A phenylalanine sits in the middle of a strand on our target, a Nudix hydrolase domain-containing protein from Burkholderiaceae. Its ring offers a binder a hydrophobic surface, and its neighbors on either side offer backbone hydrogen bonds.

Here is the target: MKERATIVCRQDDKVLLVSRDGNRWALPGGILKRGETPLAAARRELAEETTLHGMCPTYLFLFGGLNKHHHVFGVDVPASRVPKPGQEIVRCRWFDWRAVAHLPVSVPTRHIITLTFSDGAPPRHVAGD

And here is our starting design, a minibinder of 63 residues: MTLDEKIKKYVLSQSPDGGTAPRIVLDETENSILARVYYKEGDRWKLQMAMVFDESDIEEIEQ

Co-folded model of the target and the binder:
């Protein structure tokens, strides 16, 4: 099981995405180091990939697949802080969160963004309580 | 067990909170299922975990 810290940076209705090749987009994040907490990994990866140092991520939820867990954090980024590509990142850009339906992103990335921006309460329709 | 019951059981087994009375919602999107697990925090339901199951994941669960 691979554990990742994954960060949803927000400014109003926009989400921050990064690209390693200029063509595909992902949320900032990465694999936890041995002994590293998810929060520490979130802070480290955010700073390394976007140069956003000193942010205070808030834990939101766990997102899973059979082989990988994303520890999902949120960050409200002040307008005074400008993200810049760091480390292996070639592009760093704000997108309207609804635009991810038309961007080359992974299925988990689409779900994580949608859940973060639009999901408030569970729907009343629940099969098999 | 139905497929829905198998998915709910699996997602609960992966959820970090084994707390009281979790609420599980399944949504079908294209050829996949999105499972969401909520727990009550005070008077509100809060998302604890979500998991996506594609066609191959569903086949594996049904085994």
């Amino acid at each position: 099981m691979k554990e990742r810290a994954t960060i949803v940076c927000r400014q109003d209705d926009k989400v921050l995405l990064v690209s390693r090749d200029g063509n595909r987009w992902a949320l900032p994040g990465g694999i936890l180091k041995r002994g590293e907490t998810p929060l520490a990994a979130a802070r480290r990866e955010l700073a390394e990939e976007t140069t956003l140092h000193g942010m205070c991520p808030t834990y939101l939820f766990l997102f899973g697949g059979l082989n990988k867990h994303h520890h999902v954090f949120g960050v409200d980024v002040p307008a005074s802080r400008v993200p810049k590509p760091g480390q292996e990142i070639v592009r760093c850009r704000w997108f309207d969160w609804r635009a991810v339906a038309h961007l080359p992103v992974s299925v988990p990335t689409r779900h994580i963004i949608t859940l973060t921006f639009s999901d408030g309460a569970p729907p009343r329709h629940v099969a098999g309580d | 067990m139905t497929l829905d019951e198998k998915i709910k059981k699996y997602v609960l087994s992966q959820s970090p909170d084994g707390g009281t009375a979790p609420r599980i919602v399944l949504d079908e999107t294209e050829n996949s299922i999105l499972a969401r697990v909520y727990y009550k925090e005070g008077d509100r339901w809060k998302l604890q975990m979500a998991m996506v199951f594609d066609e191959s994941d569903i086949e594996e669960i049904e085994q």

That phenylalanine is the target's F63. The binder's third strand runs alongside it, pairing with the backbone of target L62 and G64. Around this pairing, the binder meets the target's H111 and L115 in a helix, and L66, P122 and P123 in loops. Every structure we discuss is a computed prediction, and every outcome comes from assessing its interface, with nothing measured.

## Step 1: V52F

We begin on the binder's third strand, where V52 lies against target F63 and H111 and shares a backbone hydrogen bond with G64. We change it to phenylalanine. The result outperforms the starting design in silico, and V52F is carried forward. The ring keeps those contacts and also reaches target V107, so it probably fills hydrophobic space that valine is too short to occupy.

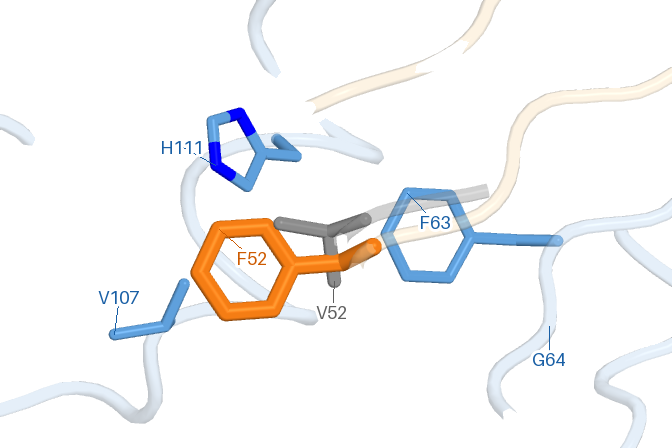
V52F is shown with the old side chain in gray, the new one in orange, and target F63, G64, V107 and H111 in blue. In every panel, a dashed line is a polar contact in that particular model; the text counts only contacts that most of the models share.

## Step 2: M49L and A50L

Now two neighbors on that strand become leucine. M49 touches target L62, while A50 rests on F63 and bonds to the backbone of L62 and G64. In silico, the pair underperforms the best design so far by a wide margin and is dropped.

L49 still touches L62, and L50 adds target F61, I112 and L115. Contacts appear elsewhere too, but binder L34 loses F63 and binder L47 loses L115. Bulk at position 50 may disturb the surrounding fit, although we cannot separate the two changes.

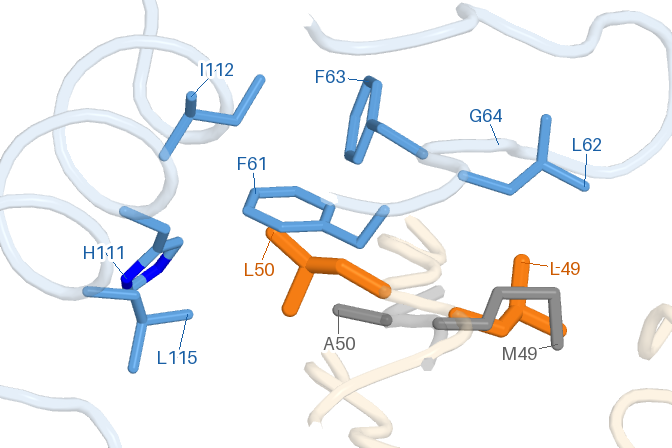
M49L and A50L appear with target F61 through G64, H111, I112 and L115.

## Step 3: Q48N

Binder Q48, also on the third strand, pairs with target L62 through its backbone. Asparagine keeps the side-chain amide and shortens it by one carbon. This version outperforms the best design so far in silico, so Q48N joins V52F. The backbone hydrogen bond is the same as before, and the contacts do not explain the gain.

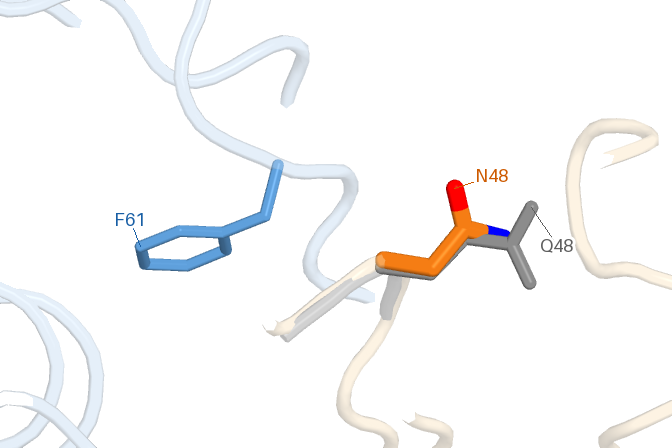
Here we see Q48N beside target F61.

## Step 4: Y38F

On the binder's second strand, Y38 lies along target G120, A121 and P122 and hydrogen bonds to the backbone of G120. What happens if we remove its hydroxyl? The two designs perform about equally in silico, and tyrosine stays. Phenylalanine gives up the hydrogen bond but covers the same loop, which suggests that the ring does most of the work.

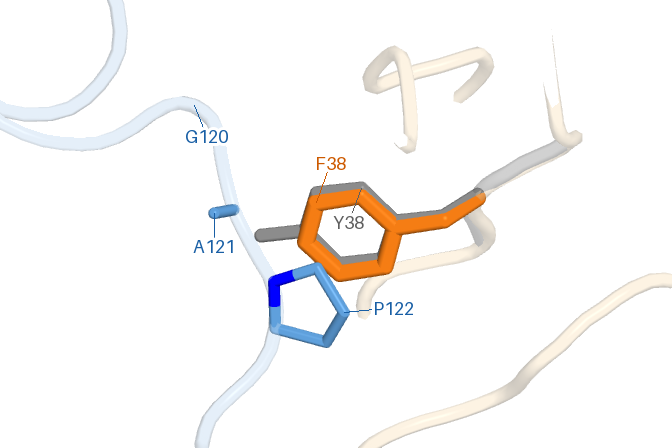
Y38F is drawn with target G120, A121 and P122.

## Step 5: W45F and A50W

Back on the third strand, W45, which touches target P122, becomes phenylalanine. At the same time A50, against target F63 in the middle of the strand pairing, becomes tryptophan. The combination badly underperforms in silico, and we keep neither change. The prediction cannot place this binder reliably, so we have no new contacts to read. Crowding at position 50 would fit both this result and the earlier leucine, but neither step isolates it.

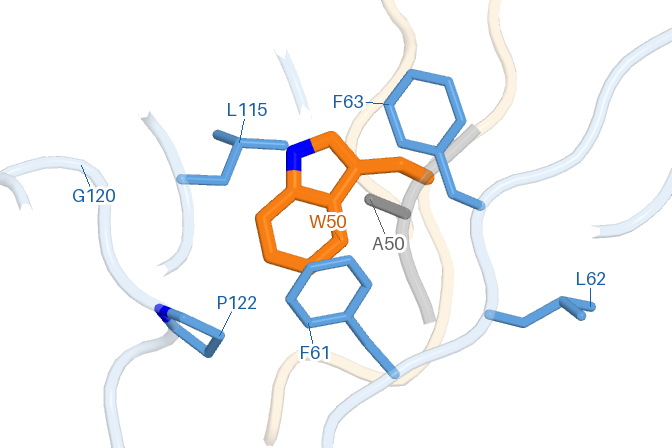
This view shows A50W with target F61, L62, F63, L115, G120 and P122.

## Step 6: D57Y

In the binder's second helix, D57 sits against target L66, and we try tyrosine there. It comes out level with the best design so far in silico and is set aside. Y57 finds no lasting partner on the target, binder Y10 and E60 lose L66, and binder M51 loses G65. These contacts at the rim seem to count for little.

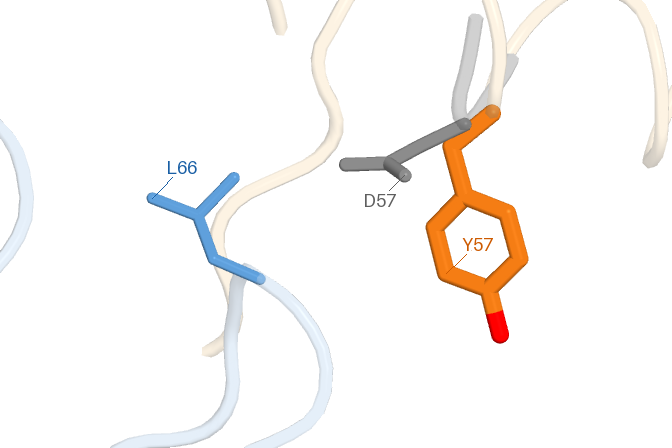
D57Y is pictured with target L66.

## Step 7: F53Y

Binder F53 touches the same L66 from the third strand. Changing it to tyrosine adds just a hydroxyl. That underperforms in silico, so phenylalanine remains. Y53 contacts target G65 as well as L66, while binder P16 loses target L62. One possibility is that the hydroxyl gives up water without finding a hydrogen bond on the target in return.

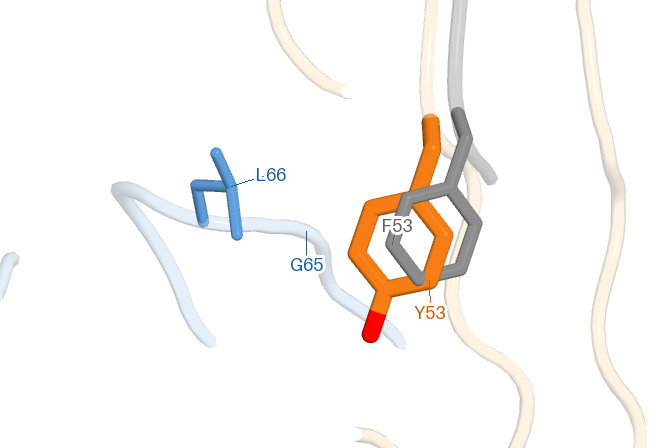
F53Y appears alongside target G65 and L66.

## Step 8: L34H

From the binder's second strand, L34 reaches target F63 and H111. We replace it with histidine. The design underperforms heavily in silico, and we return to leucine. H34 keeps H111 but loses F63; binder F52 also loses F63, and binder V25 loses target P122. A polar ring probably suits this hydrophobic patch poorly and unsettles its neighbors.

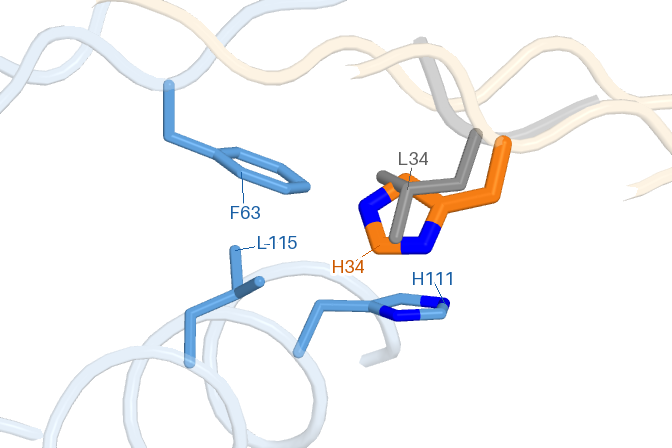
The close-up shows L34H with target F63, H111 and L115.

## Step 9: M49Y

Next we change binder M49 alone, from a flexible chain lying on target L62 to a tyrosine. In silico it underperforms the best design so far, and we leave it behind. Y49 keeps L62 and adds target G64, while binder E60 loses target L66. The large, rigid ring may be awkward to accommodate beside the paired strands.

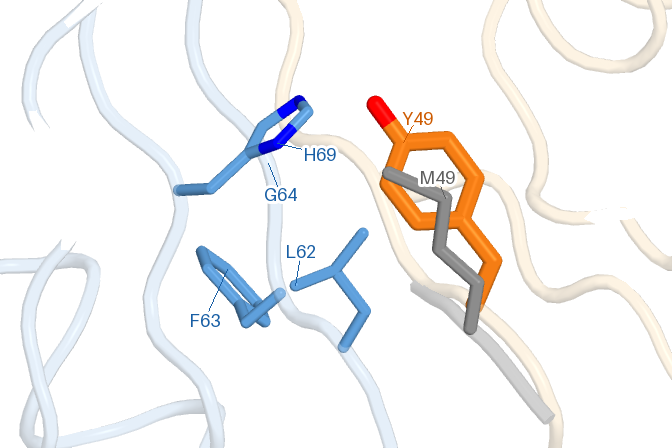
M49Y is shown with target L62, F63, G64 and H69.

## Step 10: Y10V

In the binder's first helix, Y10 leans on target L66. We swap it for the much smaller valine. Performance in silico is essentially unchanged, so Y10 stays. Valine only grazes L66, and binder E60 loses that residue, but binder M51 now reaches it. The binder seems to have several comparable ways of covering this leucine.

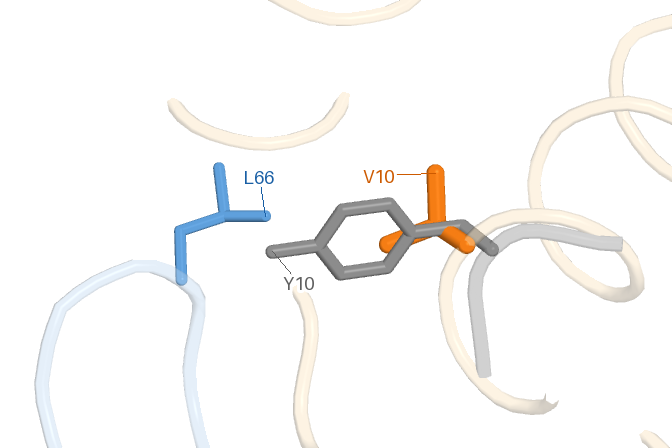
Here Y10V is drawn with target L66.

## Step 11: R44N

Binder R44, on the third strand, has no consistent contact with the target. Asparagine shortens it and removes its positive charge. The outcome is a tie in silico, and the change is not kept. N44 has no regular partner either, so this side chain probably contributes little to the interface.

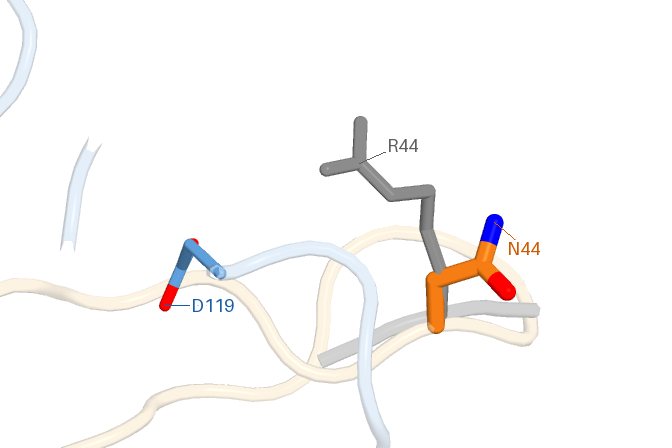
R44N is pictured with target D119.

## Step 12: M49A and M51F

Now both methionines on the third strand change. M49, on target L62, shrinks to alanine, and M51, over target G64 and G65, becomes phenylalanine. Together they outperform the best design so far in silico, and both are carried forward with V52F and Q48N.

A49 still touches L62, and F51 lies on G64. Binder Y10 gains a hydrogen bond to the backbone of target N67, while binder F53 and I61 reach G65 and L66, respectively. Binder V25 loses P122, and L34 loses F63. Glycine leaves the backbone exposed for a flat ring to cover, and alanine may make room nearby, but the credit belongs to the pair.

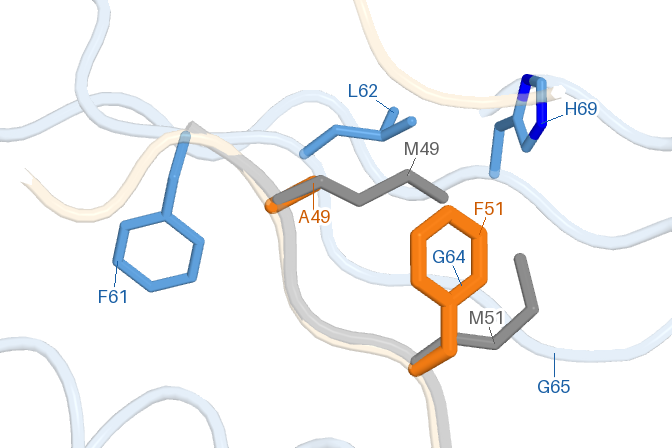
M49A and M51F appear with target F61, L62, G64, G65 and H69.

## Step 13: R23T

On the binder's first strand, R23 only brushes target P123. We try threonine. It roughly matches the best design so far in silico, and arginine stays. T23 makes a similarly faint contact with target A127, which suggests that neither side chain has much hold on the target's tail.

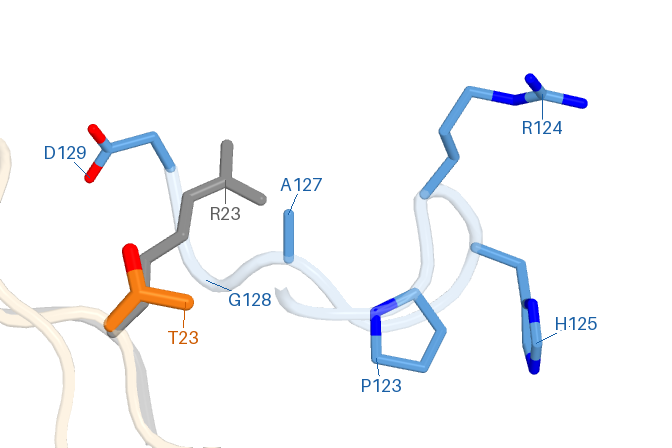
R23T is shown with target P123, R124, H125, A127, G128 and D129.

## Step 14: E55K

Binder E55, in the second helix, makes no stable contact with the target. Lysine reverses its charge. In silico we see no real difference, so we keep glutamate. K55 also stays clear of the target, which probably explains the tolerance. Binder R23 gains a hydrogen bond to the backbone of target V126, with no evident benefit.

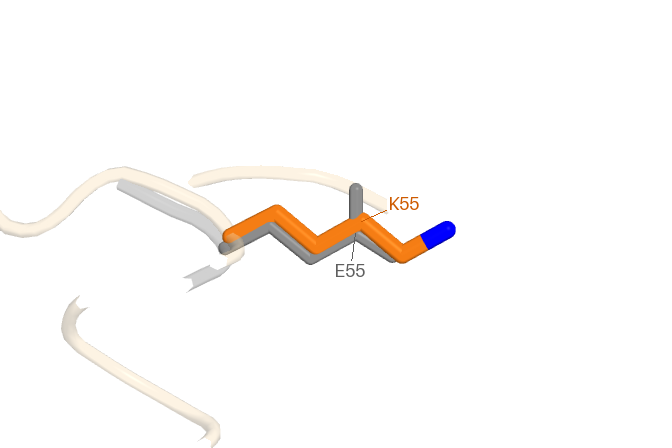
E55K is shown alone, with no target residue near enough to draw.

## Step 15: Y38D and F51D

Here two of the binder's rings become aspartate: Y38, on the target's G120 to P122 loop, and F51, on target G64. This design greatly underperforms in silico and is discarded.

D38 loses hold of the loop. D51 touches G64 and G65 and hydrogen bonds to the backbone of G65, and binder L34 regains F63. However, binder Y10 and Q14 lose their hydrogen bonds to target N67 and H69, and binder W45 loses P122. Small charged groups are costly to bury and probably replace these rings poorly, though we cannot say which change matters more.

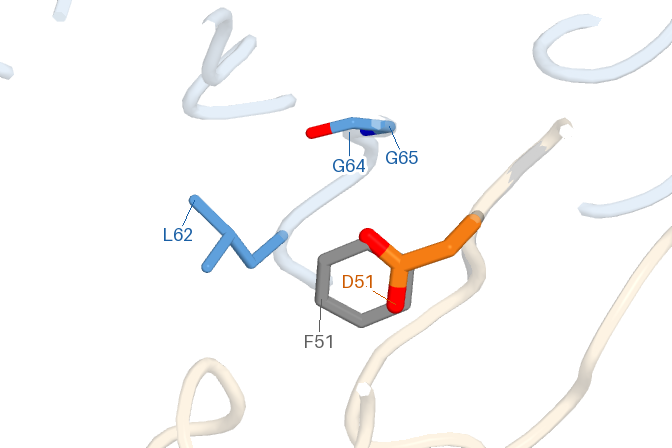
This view shows F51D with target L62, G64 and G65.

## Step 16: W45V

Binder W45 rests on target P122 from the third strand, and we reduce it to valine. The design performs on a par with the best design so far in silico, so tryptophan remains. V45 still touches P122, suggesting that a modest hydrophobic side chain is enough here.

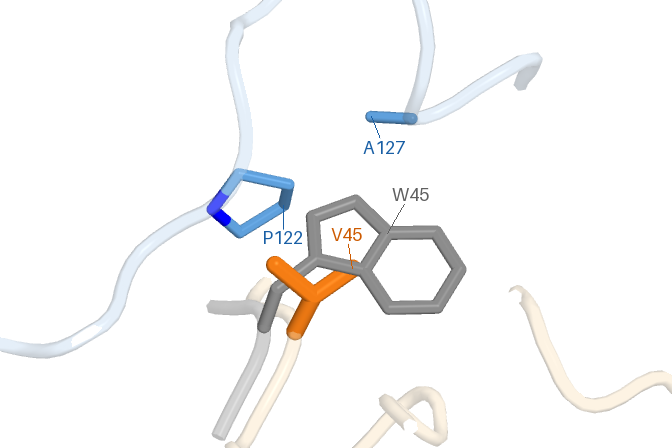
W45V is drawn with target P122 and A127.

## What this target wants

The best design overall carries Q48N, M49A, M51F and V52F, and it far outperforms the starting design in silico, with a confidently predicted interface.

Its sequence is: MTLDEKIKKYVLSQSPDGGTAPRIVLDETENSILARVYYKEGDRWKLNAAFFFDESDIEEIEQ

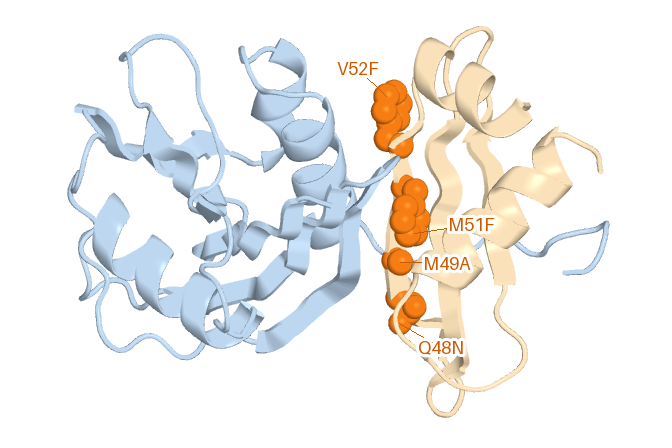
The whole final complex shows the target in pale blue and the binder in pale orange, with side chains that differ from the start as orange spheres.

So what should we take away? The predictions favor a binder strand that pairs with target L62 and G64 through the backbone of positions 48, 50 and 52. Along it, they favor asparagine over glutamine at 48, alanine at 49 together with phenylalanine at 51, and a phenylalanine at 52 that spans target F63, V107 and H111. Alanine looks safest at 50, although larger residues are tried there only alongside other changes.

Around that strand, the predictions favor leucine at binder position 34, phenylalanine at 53 against target L66, and probably an aromatic ring at 38 over the G120 to P122 loop. Binder positions 10, 23, 44, 45, 55 and 57 tolerate the single changes we try.

They argue against histidine at 34, tyrosine at 49 or 53, aspartates at 38 and 51 together, and probably bulk at 50. Added contacts alone do not improve predicted binding: this target appears to favor hydrophobic side chains sized to fit around the paired strands.